Scientist: The target is ubiquitin-like protein ATG12 from Neocallimastigaceae: MSEKIIVRFRAVGDAPLLKSPVFKVDGNKEFSTLINGLKIKLKQCSNLHFYINNSFSPSPDEIINNLYKCFGSGGELQVNYANMPAYG

The starting nanobody, numbered sequentially, is: DVQLVESGGGSVQAGGSLRLSCAASGRTVDLQTMAWFRQAPGKEREFVVAINLIDGDTSYADSVKGRFTISVDNAKDTVYLQMNSLKPEDTAVYYCAADTPYNSGSEEYRYWGLGTQVTVSS

The two are predicted to dock like this:
């Protein structure tokens, strides 16, 4: 088993779409590494908000492996992103 | 689609340095990995280095560890290969590749550049 985690990004609302939304990422990296990488690739420095399930926004320094242990399903960690803060 | 254009190749004496560039253009937002491969005359193409464009993780072939360094400018969709302490056995055409999980020795990458020649004289 490699240390890579499969992360599936899901655009919510009018957020920019990805044709290839599934990424293999190093599970030892922080969540901030992942979201900053995606913001740069989308060429959006704007108000993208990242959350898991309904509205859980991980701390930027949370380790991706820990998020996978807590929230992973079907071999993947799904991370939603939207232009605005998560829904209340 | 994505186009890759290498540059920076040339001739140098052993012990010297070169810096290669690979500029990606087109629909680059979906690219996950970029890599360098090389092929010397009469030899099979070999993996040199790859970088994951999302998490920044790198993987180097053993033959270049400590001498070559990959870096990326995500704003320009360009990767660089700094090659130091060059040896005659580094002489090859260097190819940029993109769009597959990076892995050593694999030619599974979807997009390939045309290559840039690097010649190292003894």
């Amino acid at each position: 088993m490699s240390e890579k985690i499969i992360v599936r990004f899901r655009a919510v609302g009018d957020a920019p779409l990805l044709k290839s939304p599934v990424f293999k990422v190093d599970g030892n990296k922080e969540f901030s590494t992942l979201i900053n990488g995606l913001k740069i690739k989308l060429k959006q420095c704007s108000n993208l908000h990242f959350y898991i399930n309904n509205s859980f926004s991980p701390s930027p320094d949370e380790i991706i492996n820990n998020l996978y242990k807590c929230f992973g399903s079907g071999g993947e960690l799904q991370v939603n992103y939207a232009n605005m803060p998560a829904y209340g | 689609d994505v186009q890759l254009v290498e540059s920076g190749g040339g001739s140098v004496q052993a012990g010297g340095s070169l810096r290669l560039s690979c500029a990606a253009s087109g629909r680059t937002v979906d690219l996950q990995t970029m890599a360098w491969f090389r092929q010397a005359p009469g030899k099979e193409r070999e993996f040199v280095v790859a970088i994951n464009l999302i998490d920044g993780d790198t993987s180097y072939a053993d033959s270049v560890k400590g001498r070559f360094t990959i870096s990326v400018d995500n704003a320009k969709d360009t990767v660089y290969l700094q090659m130091n302490s060059l040896k005659p056995e580094d002489t090859a055409v260097y190819y940029c590749a993109a769009d597959t999980p990076y892995n050593s020795g694999s030619e599974e990458y979807r997009y390939w550049g045309l290559g840039t020649q690097v010649t190292v004289s003894s």

Colleague: All structures and binding changes here are predictions, not measurements.

Scientist: What happens with Q to N at position 32 in the binder's CDR1, plus G to Y at position 56 in CDR2?

Colleague: The pair is predicted to strengthen binding and becomes the baseline. The start has no reliable placement, but now N32 rests against target F23 and hydrogen-bonds to the K24 backbone, while Y56 grazes target I40. Neither swap can take sole credit.

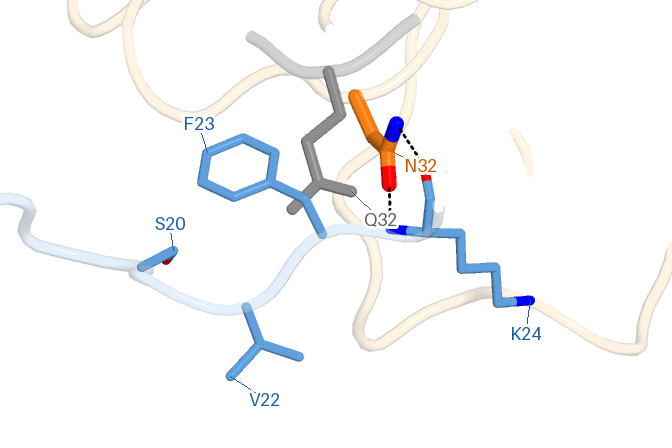
Q to N at position 32 beside target S20, V22, F23 and K24, with the old side chain gray, the new one orange and target residues blue. These views use one predicted model apiece and draw its polar contacts as dashes; the description keeps to bonds found in a majority of the models.

Scientist: How about L to I at position 31 in CDR1, with Y to N at position 56?

Colleague: That is a predicted loss, so the baseline stays. L31 hydrogen-bonds through its backbone to target K41, but the candidate has no dependable pose. Either swap could be responsible.

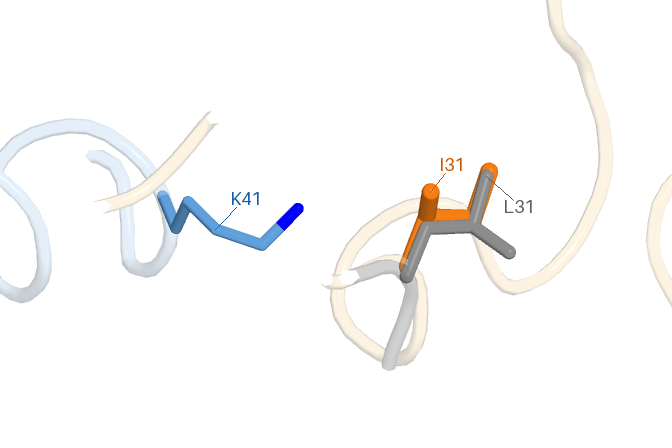
L to I at position 31, with target K41.

Scientist: And I to L at position 54 in CDR2, with Y to F at position 102 in CDR3?

Colleague: Together they are predicted to be harmless, with no gain to keep. I54 contacts target F23, V25 and K41, while L54 trades K41 for F9, G37 and L38. Either ring at 102 meets target V22. Binder framework residue N74 adds a backbone hydrogen bond to target K43.

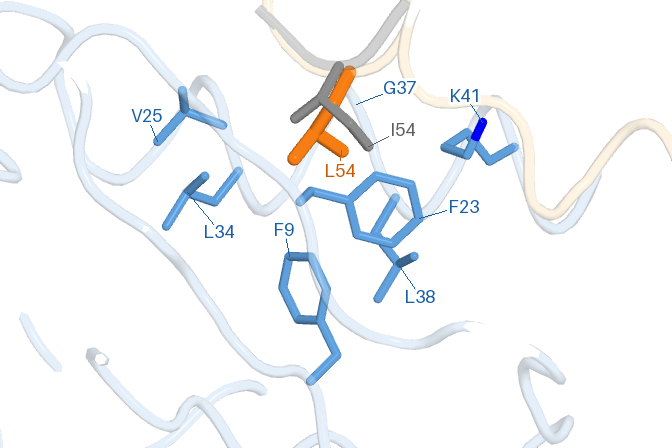
I to L at position 54, among target F9, F23, V25, G37, L38 and K41.

Scientist: What does P to L at position 101 in CDR3 do?

Colleague: It is predicted to weaken binding. Proline sits against target V22 and F23, whereas leucine only brushes V22, and binder Y102 shifts from V22 to target K24. The larger side chain may unsettle the loop.

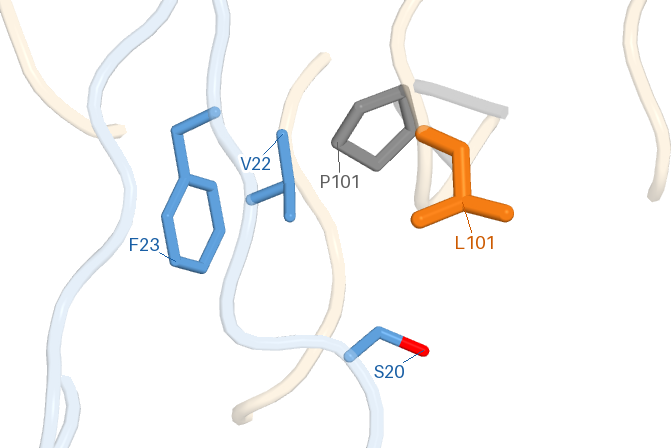
P to L at position 101, near target S20, V22 and F23.

Scientist: What about Y to W at position 102?

Colleague: That swap is predicted to be harmful. Both rings lie against target V22, so the contacts don't explain the loss.

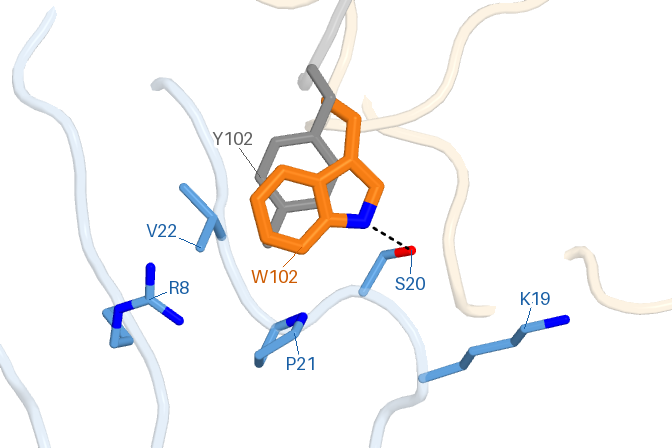
Y to W at position 102, near target R8, S20 and V22.

Scientist: And I to M at position 54?

Colleague: A predicted gain, and the new baseline. Methionine keeps target F23, V25 and K41 and also reaches F9 and G37. Its long, flexible side chain probably suits this largely hydrophobic patch between strands and helix. Binder D57 also gains a salt bridge to target K29.

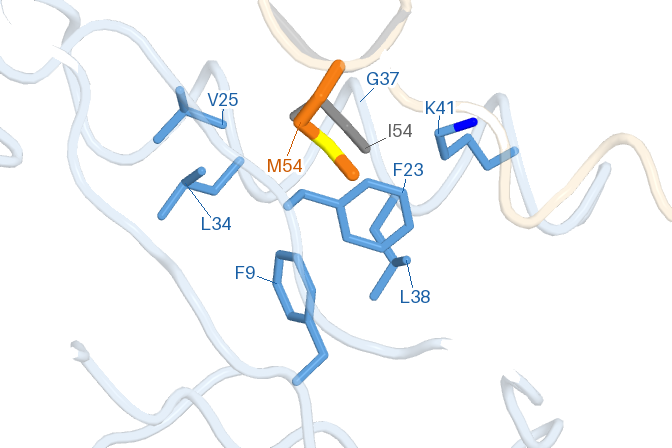
I to M at position 54, among target F9, F23, V25, G37 and K41.

Scientist: Suppose we combine Y to H at position 56 with N to W at position 103 in CDR3.

Colleague: Binding is predicted to weaken sharply. H56 loses tyrosine's light touch on target I40, and neither residue at 103 holds a lasting contact. Binder Y102 picks up target I6 and a hydrogen bond to E76, but the bridge from binder D57 to target K29 disappears. The swaps' effects can't be separated.

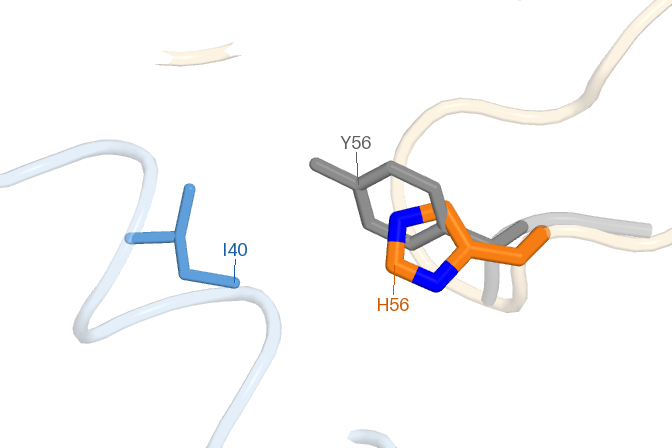
Y to H at position 56, with target I40.

Scientist: How does P to A at position 101 fare?

Colleague: It is predicted to be helpful and joins the baseline. Alanine touches target V22 and F23 just as proline does. The contacts leave the gain unexplained, though a small residue without proline's backbone constraint may let the loop settle.

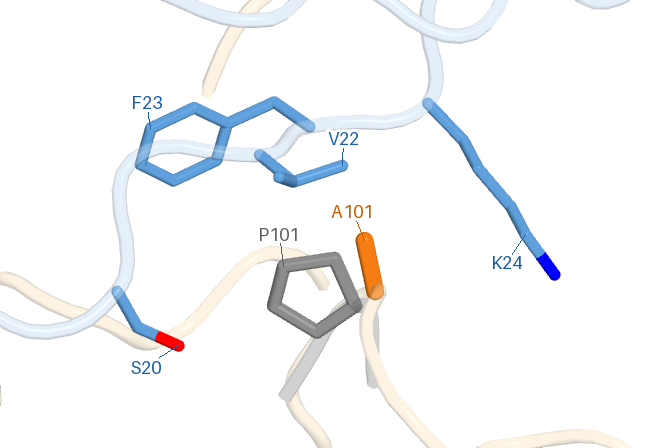
P to A at position 101, beside target V22 and F23.

Scientist: What about R to E at position 27 in CDR1, with A to L at position 101?

Colleague: The combination is predicted to be harmful. E27 keeps arginine's contact with target K19 and adds a salt bridge. Binder D30 also reaches K19, and L101 adds target K24 to V22 and F23. Those extra contacts don't account for a loss. Leucine is a suspect, given its earlier result, but isn't isolated here.

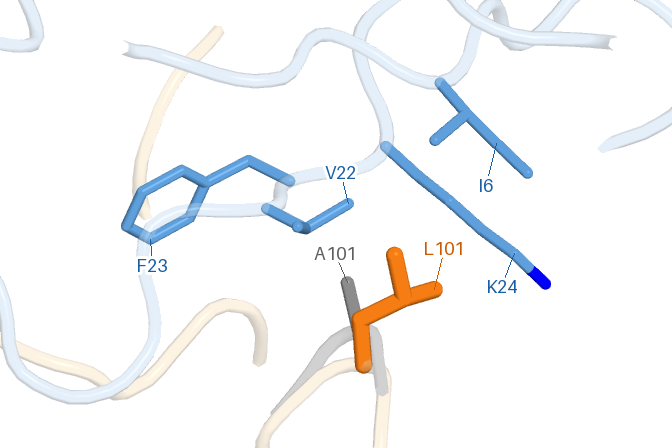
A to L at position 101, near target I6, V22, F23 and K24.

Scientist: And V to A at position 29 in CDR1?

Colleague: This is predicted to strengthen binding, so the baseline takes it. Alanine gives up valine's packing against target K41 but keeps the backbone hydrogen bond to it, and binder M54 now reaches target L34. Less bulk may allow closer seating.

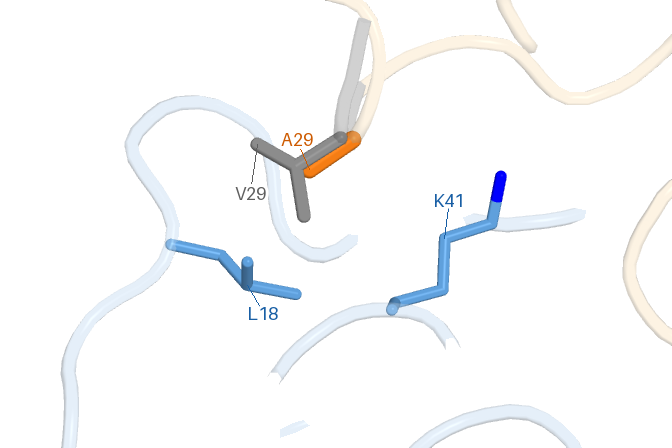
V to A at position 29, with target L18 and K41.

Scientist: Then A to W at position 29?

Colleague: A large predicted loss. Tryptophan leans on target K19, and the backbone bond to K41 is gone. Binder D30 loses its hydrogen bond to target S20, and binder D55 its salt bridge to target K4. The big ring seems to displace the binder.

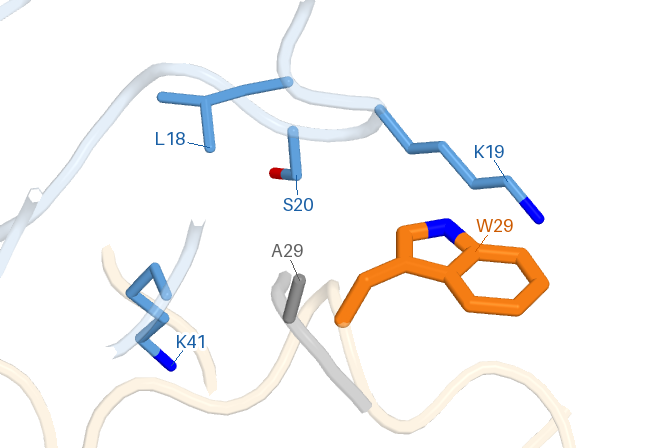
A to W at position 29, near target L18, K19, S20 and K41.

Scientist: What comes of Y to I at position 56 with Y to D at position 102?

Colleague: They are predicted to be very harmful. Y56 packs against target I40 in this baseline, while isoleucine finds no stable partner. D102 exchanges target V22 for a hydrogen bond to S20. Binder D55 gains a backbone bond to target K29, but binder M54 loses target L34. Reduced hydrophobic packing is a plausible cause, though neither swap is isolated.

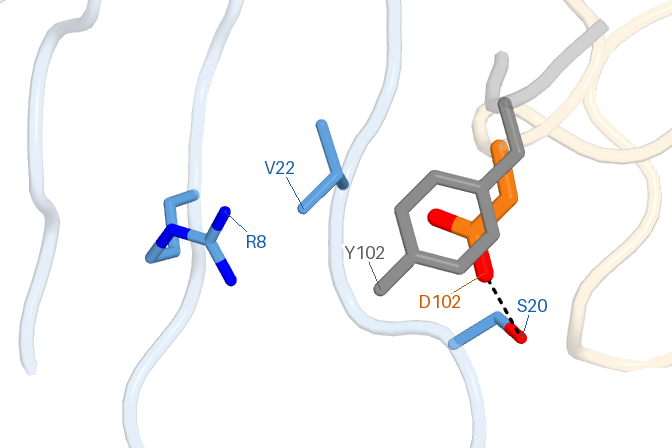
Y to D at position 102, near target R8, S20 and V22.

Scientist: And D to A at position 55 in CDR2?

Colleague: It is predicted to be harmless, and the baseline stands. Aspartate forms a salt bridge with target K4, hydrogen-bonds to the D26 backbone and contacts V25, D26 and K29. Alanine merely skims V25, K29 and T33. Binder D57 loses its bridges to target K4 and K29, though it rests against K29. Why this costs so little is unclear.

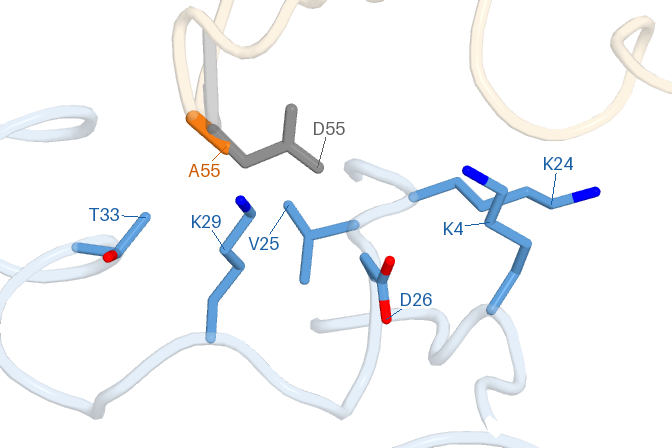
D to A at position 55, among target K4, V25, D26, K29 and T33.

Scientist: How about Y to S at position 102?

Colleague: Predicted binding is about unchanged, so tyrosine stays. Serine gives up target V22 and only grazes S20, suggesting that the ring's contact is dispensable.

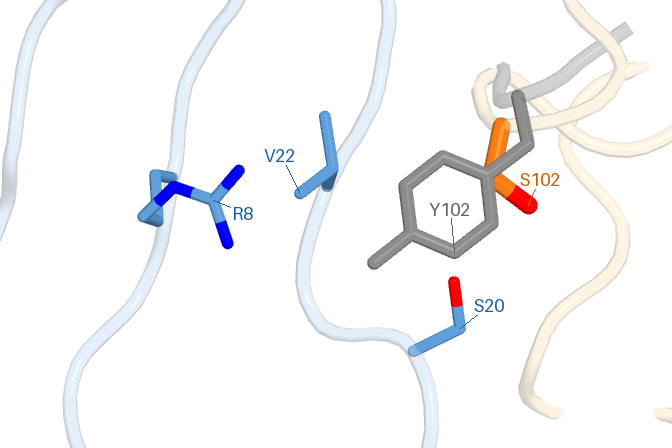
Y to S at position 102, near target R8, S20 and V22.

Scientist: What does D to W at position 30 in CDR1 do?

Colleague: It is predicted to weaken binding greatly. Aspartate nestles against target S20 and hydrogen-bonds to its backbone, while the candidate has no reliable placement. Tryptophan probably crowds that loop and cannot accept the same bond.

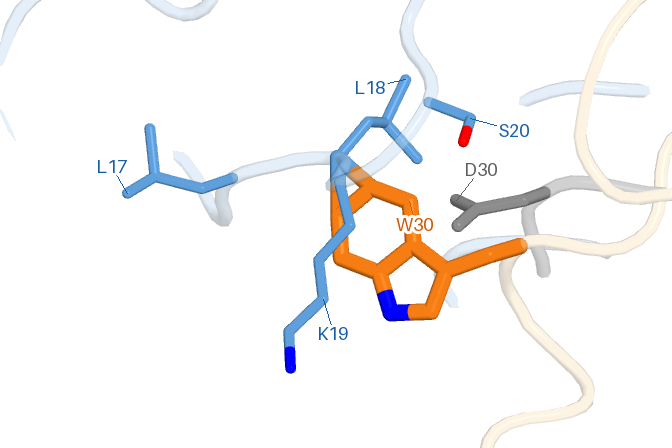
D to W at position 30, near target L17, L18, K19 and S20.

Scientist: And D to N at position 55?

Colleague: That gives a large predicted loss, with no trustworthy pose. Asparagine cannot form aspartate's salt bridge to target K4, but neither can the tolerated alanine, so lost charge alone doesn't explain it.

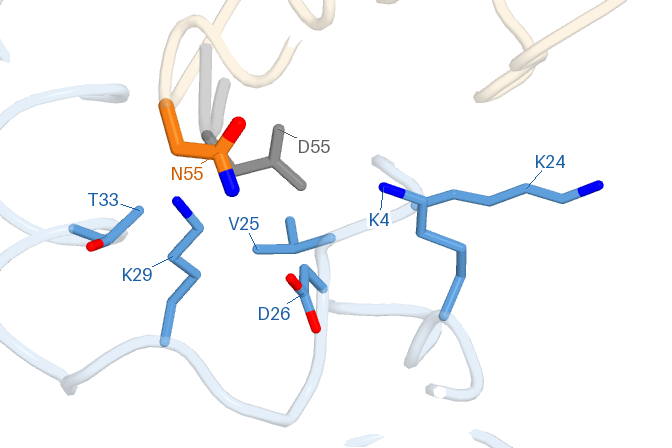
D to N at position 55, laid onto the earlier design's pose among target K4, V25, D26 and K29.

Scientist: Which design comes out best?

Colleague: The baseline carrying A29, N32, M54, Y56 and A101. It has a confident modelled interface and is predicted to bind far better than the start: DVQLVESGGGSVQAGGSLRLSCAASGRTADLNTMAWFRQAPGKEREFVVAINLMDYDTSYADSVKGRFTISVDNAKDTVYLQMNSLKPEDTAVYYCAADTAYNSGSEEYRYWGLGTQVTVSS

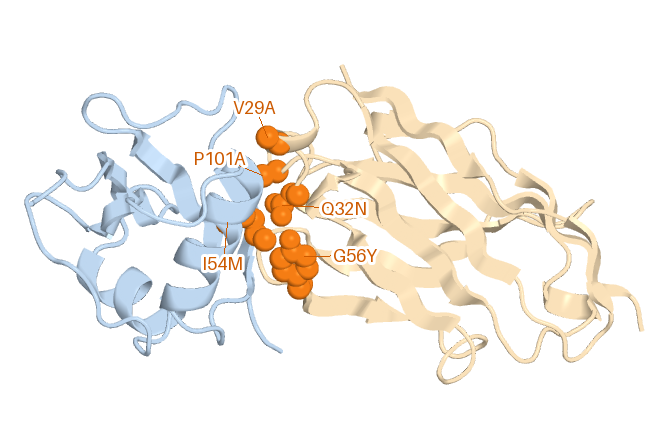
The final complex, target pale blue and binder pale orange, with side chains that differ from the start as orange spheres.

Scientist: So what does this target want from a binder?

Colleague: The predictions favor a flexible hydrophobic side chain, methionine, at binder position 54, against target F9, F23, V25, L34 and G37. Around it, binder N32 and N52 hydrogen-bond to the target's K24 backbone, and binder D30 to the S20 backbone. Alanine suits binder positions 29 and 101, beside target K41 and V22/F23 respectively. Binder Y56 on target I40 looks worth keeping, although it only ever changes alongside another swap.

Binder D55, D57 and D77 complement target K4, K29 and K43, but the bridges from D55 and D57 appear expendable, and position 102 tolerates serine. The predictions argue against tryptophan at binder positions 29, 30 and 102, leucine at 101 and asparagine at 55.